Scientist: The surface this nanobody covers on its target, an SCP2 domain-containing protein, is mostly helical, with a stretch of loop alongside.

The target sequence is MLEILLTMQQRLDASPHLLRLGKLFCETVLIEVEDRSFYLQFRDGHLVSITPGPSAKTPWRFALRTDKAALAAFWEPVPKPGFHDIFGLVKIGRGRIDGDILALVKNLRFFKEFMALGRPAAGGEKPA

The starting binder is EVQLVESGGGLVQAGGSLRLSCVASGIDISDDVMAWYRQPPGNERDWVATILGKQGFYADSVKGRFTVSRDNAKNTLYLQMNSLEPEDTATYYCWDNDPDIWGQGTLVTVSS

A model of the two together, with the target as the first chain:
Amino acid sequence: MLEILLTMQQRLDASPHLLRLGKLFCETVLIEVEDRSFYLQFRDGHLVSITPGPSAKTPWRFALRTDKAALAAFWEPVPKPGFHDIFGLVKIGRGRIDGDILALVKNLRFFKEFMALGRPAAGGEKPA
Amino acid sequence: EVQLVESGGGLVQAGGSLRLSCVASGIDISDDVMAWYRQPPGNERDWVATILGKQGFYADSVKGRFTVSRDNAKNTLYLQMNSLEPEDTATYYCWDNDPDIWGQGTLVTVSS
């Protein structure tokens, strides 16, 4: 889990279009996957820290809560229908969003594209 | 084919009310993240309201006057607009996050 998040951080830093999309996104997001949790701190579209939880003292704006299997399916290179969009997990009852989500709603495309950065690069390592 | 079709626009006097409808075909919009946007004449498209699950979220300019809702059985998104002002004059667009599509819009004109 943490290794994938660190990869997503690196990919975000390498994505000028995504940094522009998220330039007003300055929030701490809780990602909870069953019994594991991570606090993602964003500043001006950059993911500036990833802190393992749980921590009752760490403030967060909104949380995405899901299960390991659903998130793994979302991160497949070619996800199945229902798992292709991070908000699709909510639609199929495998995800929940809690907290104050106005910033999420205003930056929906940024957040959905950020979450998709956990997918392997399509065709980049494929043999001929 | 996936389509969103807005209706319910028209001419209304200030202080009046309208309800916009956005009928979806080719997809089931139940629990989709969906939104209303508006484009005033000669201006950029502005966010109006978003529905996520059962919760509505609103731009400050419409908060308390507009209500977004969804009827899953009719596959339809609604925008109830009350206490309309001339500044609400715009073409209103329905948007669905996935598959990231827009309707063609319905014109609302609010006269003073």

How do they meet?

Colleague: The structures here are models, so every effect on binding is a prediction. Numbering runs sequentially along each chain, without an antibody scheme. The target offers hydrophobic F87, I101, L102, V105 and L108, basic K91, K106, R109 and K112, and the loop residues H84 and D85. The binder meets them with all three CDRs and framework W47.

Scientist: Take the binder's D to G at position 32 and N to L at position 97. What happens?

Colleague: This mutant is disfavored by the calculation. D32 forms a salt bridge with target K91, and N97 hydrogen-bonds to target D85 and K112. Neither new side chain can do that work, and the model finds no reliable placement for the binder.

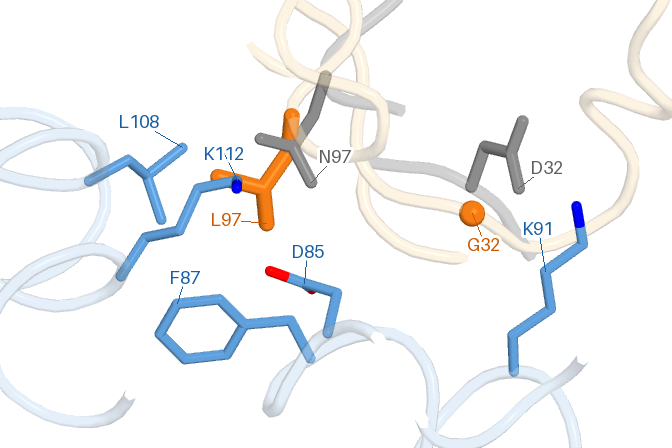
N to L at position 97 and D to G at position 32, with old side chains in gray, new in orange, and target residues including D85, K91 and K112 in blue. Each close-up shows one of several predicted models, with close polar atoms joined by dashes; the text follows the consensus of the predictions, so the two can differ.

Scientist: What about D to N at position 32 with N to H at position 97?

Colleague: Binding is predicted to be impaired, and the pose is uncertain. Both replacements are polar, but asparagine lacks the charge that pairs with target K91, and histidine places its hydrogen-bonding atoms differently. Either could matter.

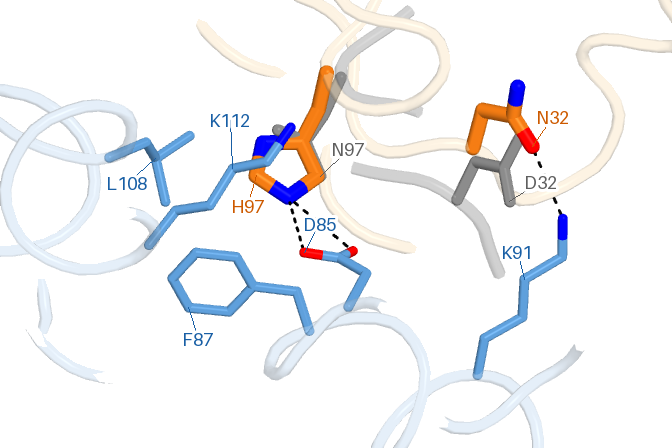
N to H at position 97 and D to N at position 32, near target D85, K91 and K112.

Scientist: And F to L at position 57 with W to I at position 95?

Colleague: The calculation disfavors it. The binder's F57 rests against target I101 and V105, and its W95 against target L108. Smaller aliphatic side chains may cover these less well, though no dependable pose emerges to show it.

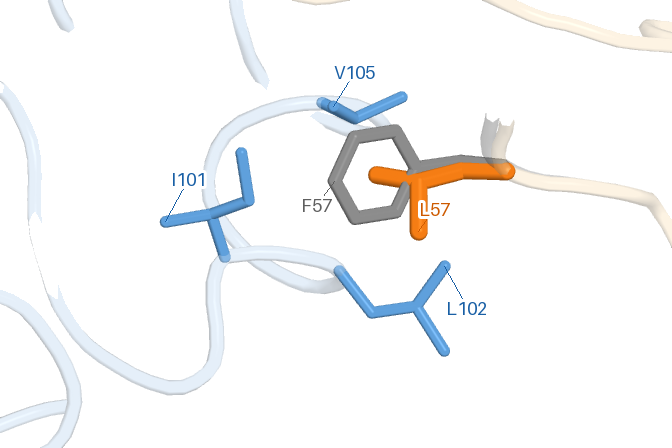
F to L at position 57, laid onto the earlier pose beside target I101, L102 and V105.

Scientist: How about L to A at position 52 and Q to R at position 55?

Colleague: These edits are predicted to improve binding. Alanine gives up leucine's contact with target I101, and position 55 has no lasting contact either way. Elsewhere, binder Y37 and W95 gain target R109, and F57 replaces W47 against target L102, while CDR1 loses some contact with target K91. The gain may come from this resettling. Both edits stay, making this the best design so far.

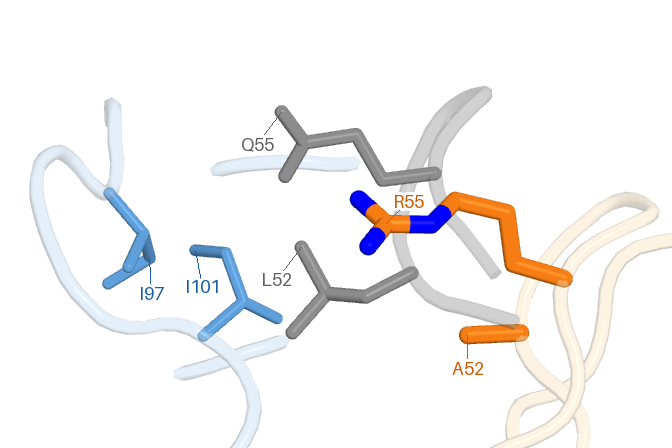
L to A at position 52 and Q to R at position 55, with target I97 and I101.

Scientist: From there, F to Y at position 57 and P to W at position 99?

Colleague: The mutant is strongly favored by the calculation. Y57 covers target I101, L102 and V105, just as phenylalanine does, and W99 only grazes target H84, where proline has no steady partner. Binder W47 regains target L102, W95 reaches target K112, and D98 now bonds to target H84 through a backbone hydrogen bond. These modest shifts don't reveal which edit matters, and both carry forward.

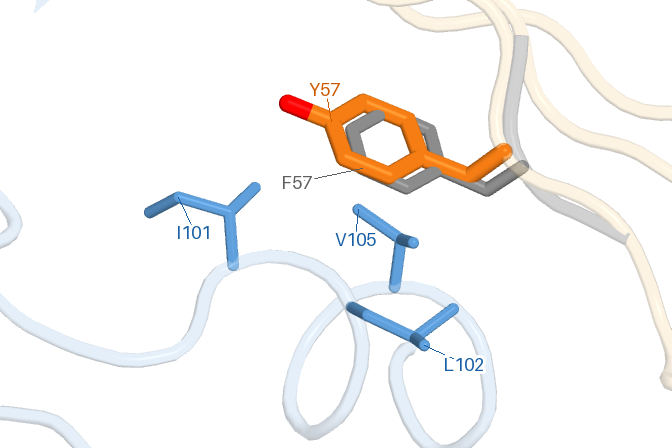
F to Y at position 57, against target I101, L102 and V105.

Scientist: Suppose we combine Y to S at position 57, Y to I at 58, N to Y at 97 and D to G at 98.

Colleague: That is predicted to impair binding severely, with no trustworthy pose. It removes the ring at 57, N97's amide, and the carboxylate of D98, which in the best design so far pairs with target K91. Binder Y58 only skims target L102, but the edits can't be judged separately.

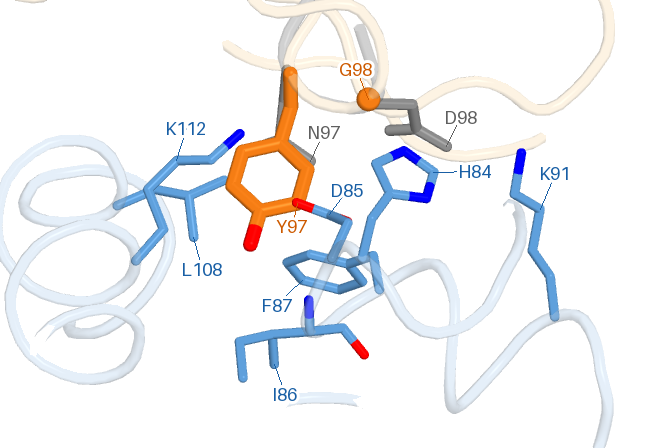
N to Y at position 97 and D to G at position 98, laid onto the earlier pose near target H84, D85, K91 and K112.

Scientist: What of D to S at position 31 and Y to F at position 57?

Colleague: It is strongly disfavored by the calculation, and the contacts don't explain why. Position 31 brushes target K91 before and after, and F57 meets the same hydrophobic residues as Y57. The missing hydroxyl is a suspect, but so is the charge lost at 31.

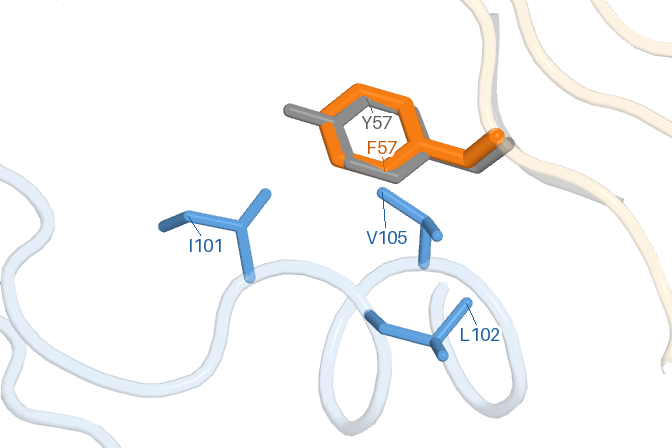
Y to F at position 57, beside target I101, L102 and V105.

Scientist: And Y to F at position 57 with N to F at position 97?

Colleague: A large loss of binding is predicted. Besides dropping the hydroxyl at 57, this replaces the amide that bonds to target D85 and K112 with a nonpolar ring, probably a poor neighbor for those charges. The binder's placement becomes unclear.

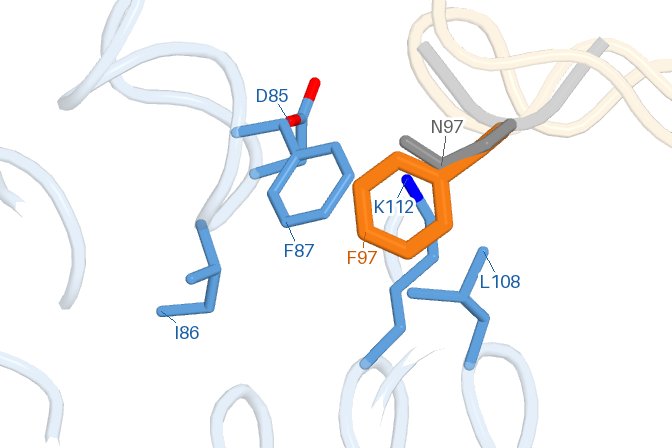
N to F at position 97, near target D85, L108 and K112.

Scientist: Then Y to G at position 57 and W to Y at position 99?

Colleague: The calculation heavily disfavors this mutant and yields no convincing complex. Glycine has no side chain to cover target I101, L102 and V105. That seems a likelier cause than exchanging rings at 99, which hardly reaches target H84.

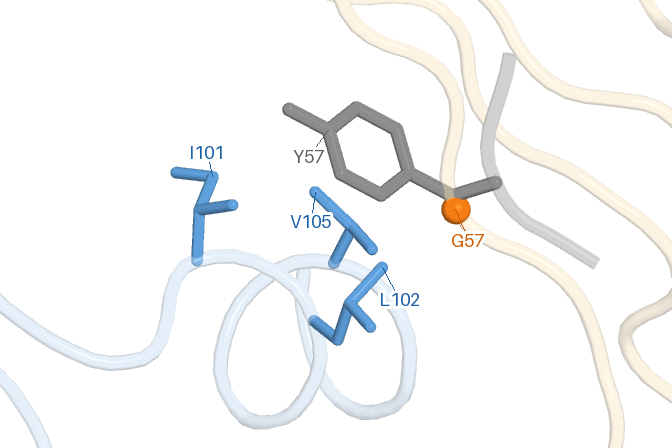
Y to G at position 57, with target I101, L102 and V105.

Scientist: Consider D to W at position 32, Y to L at 57, Y to V at 58 and N to R at 97.

Colleague: Together they are predicted to impair binding greatly. The salt bridge from D32 to target K91 can't form, both tyrosine rings go, and arginine brings positive charge toward target K112. With the pose unresolved, these remain possible causes.

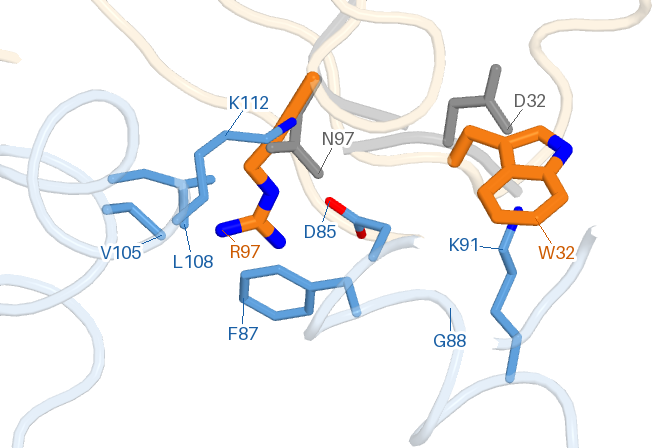
N to R at position 97 and D to W at position 32, laid onto the earlier pose near target D85, K91 and K112.

Scientist: What do K to N at position 54 and W to S at position 99 do?

Colleague: They are strongly disfavored by the calculation. Position 54 has no stable target contact in either form, and serine loses only a light touch on target H84. Binder D98 trades its salt bridge with target K91 for another hydrogen bond to H84. So little changes that the size of the drop is unexplained.

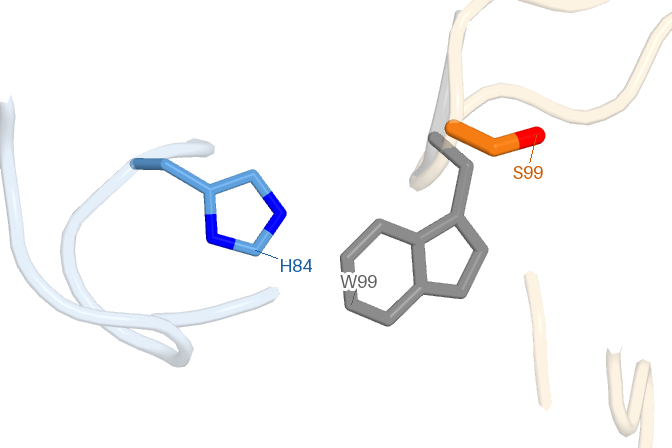
W to S at position 99, near target H84.

Scientist: How does T to L at position 50 fare with N to K at position 97?

Colleague: Predicted binding is much impaired, and no pose is credible. The binder's compact T50 lies against target V105, where leucine may crowd it. Lysine could pair with target D85, but it is longer than asparagine and could repel target K112.

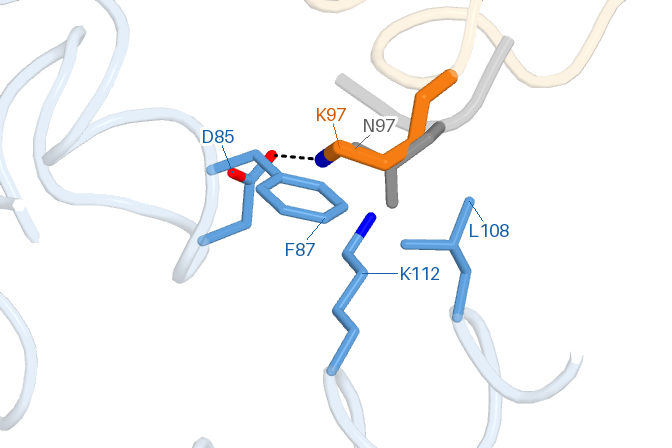
N to K at position 97, near target D85, L108 and K112.

Scientist: And T to Y at position 50 with W to S at position 99?

Colleague: The calculation disfavors this by a wide margin and leaves the binding position in doubt. Tyrosine may be too large for threonine's place against target V105. However, S99 also appears in an earlier disfavored mutant, so bulk at 50 isn't established as the cause.

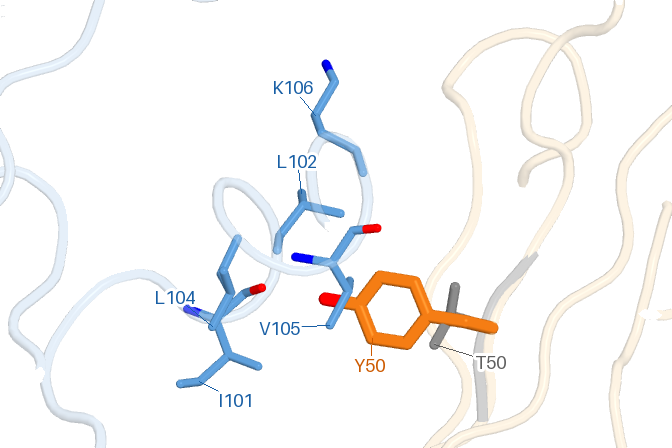
T to Y at position 50, laid onto the earlier pose near target I101, V105 and K106.

Scientist: What about A to Y at position 52, K to T at 54, R to Q at 55 and W to T at 99?

Colleague: This mutant is favored by the calculation. Y52 reaches target F87, whereas alanine has no steady contact, and bringing aromatic surfaces together plausibly helps. Positions 54 and 55 still have no lasting partner, and 99 leaves target H84. Binder D98 again exchanges its target K91 salt bridge for a hydrogen bond to H84, so neither that bridge nor W99 appears essential. All four edits enter the best design so far.

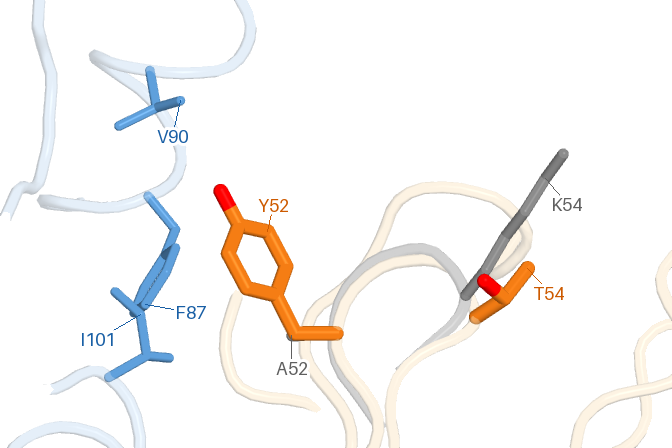
A to Y at position 52 and K to T at position 54, with target F87, V90 and I101.

Scientist: On that background, D to Y at position 32 and Y to P at position 57?

Colleague: They are predicted to impair binding sharply. Y32 touches target K91 but can't form a salt bridge. P57 meets target V105 and K106, leaving I101 and L102, and binder W47 loses target L102 too. New contacts, including binder E44 with target R20, suggest a shifted pose and apparently don't compensate.

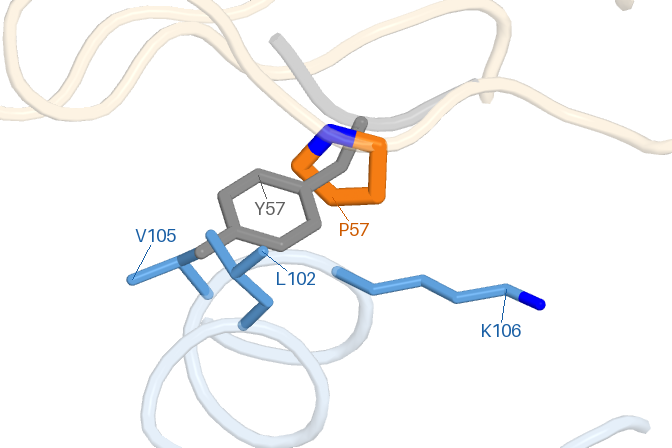
Y to P at position 57, with the old binder laid onto the new pose beside target L102, V105 and K106.

Scientist: What if Y goes to F at both positions 52 and 57?

Colleague: That mutant is heavily disfavored by the calculation. F57 keeps the same partners, but F52 leaves target F87 for target I97, I101 and V105. Binder V33 also loses F87, and Y37 loses target R109. Only hydroxyls are removed, so one or both may help position the binder, although neither shows a hydrogen bond to the target.

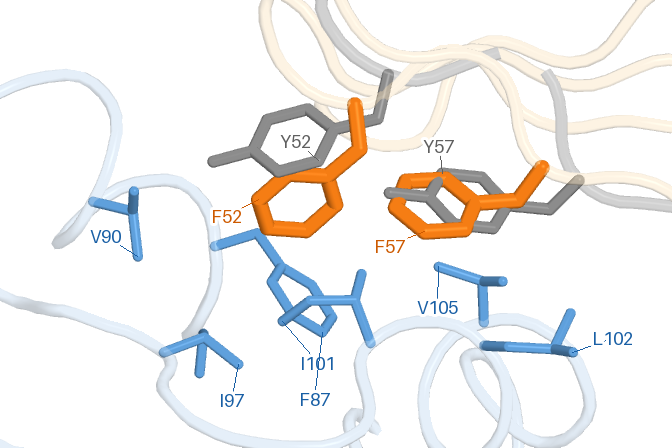
Y to F at positions 57 and 52, with target F87, I97, I101, L102 and V105.

Scientist: Take D to I at position 32, V to M at 33, Y to V at 57 and D to T at 98.

Colleague: The prediction is greatly impaired binding, without a reliable arrangement. The edits remove the charge facing target K91, lengthen the side chain against target F87, shrink the cover over target I101, L102 and V105, and alter the partner of target H84. Any of these could contribute.

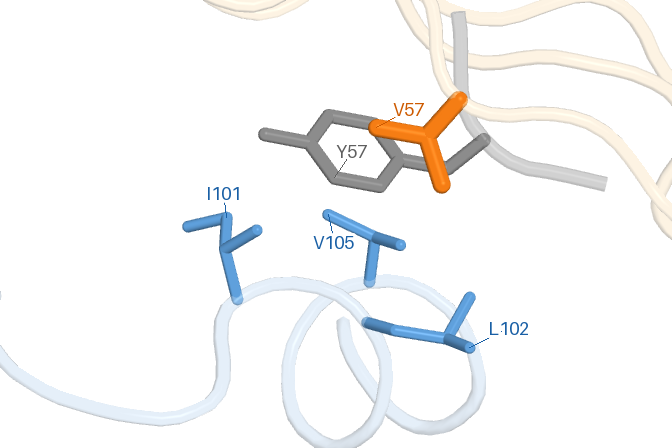
Y to V at position 57, beside target I101, L102 and V105.

Scientist: And Y to I at position 52, Q to L at 55, Y to F at 57 and N to D at 97?

Colleague: The calculation strongly disfavors the combination. D97 gains a salt bridge with target K112, but loses the hydrogen bond to target D85 and sits near its like charge. I52 leaves target F87 and merely brushes I101 and V105, F57 loses target L102, and 55 still has no steady partner. The new bridge seems insufficient to offset all this.

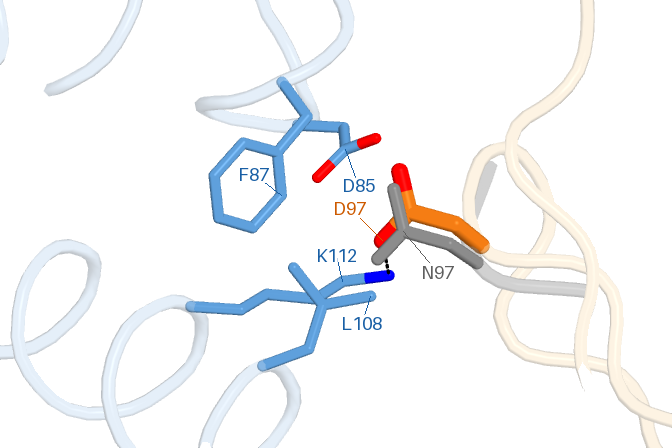
N to D at position 97, near target D85, L108 and K112.

Scientist: What about Y to I at position 57 and N to L at position 97?

Colleague: It is predicted to impair binding substantially, and the pose is undetermined. Isoleucine lacks the broad ring that spans target I101, L102 and V105, while leucine's side chain can't hydrogen-bond to target D85 or K112.

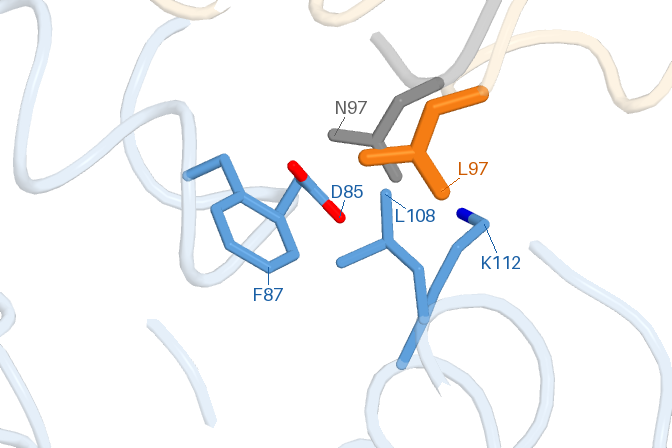
N to L at position 97, near target D85, L108 and K112.

Scientist: Which design comes out best overall?

Colleague: The one with Y52, T54, Y57 and T99, and position 55 back at its original Q. It is strongly favored over the start, with a confidently modeled interface.

Its sequence is EVQLVESGGGLVQAGGSLRLSCVASGIDISDDVMAWYRQPPGNERDWVATIYGTQGYYADSVKGRFTVSRDNAKNTLYLQMNSLEPEDTATYYCWDNDTDIWGQGTLVTVSS

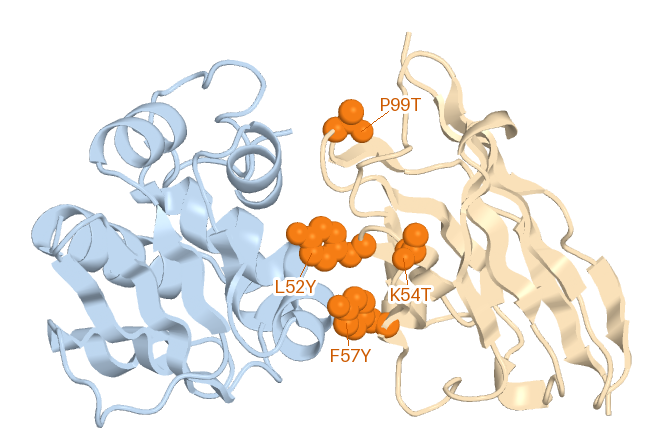
The whole final complex, with the target in pale blue, the binder in pale orange, and side chains that differ from the start as orange spheres.

Scientist: So what does this target want from a binder?

Colleague: The predictions favor aromatic cover for its hydrophobic surface: binder Y57 over target I101, L102 and V105, and Y52 beside V33 at target F87. Compact T50 meets target V105, W47 meets target L102 and K106, and W95 spans target L108, R109 and K112, with binder Y37 and W102 also against R109.

They also favor matched polar partners: acidic D32 for target K91, D98 hydrogen-bonding to target H84, and the neutral amide of N97, which can both donate and accept hydrogen bonds, between target D85 and K112.

Every edit comes with others, so individual preferences are inferences. With that caution, the predictions argue against losing the charge at 32, enlarging 50, shrinking 95, replacing N97, or giving up the tyrosines at 52 and 57, even for a pair of phenylalanines.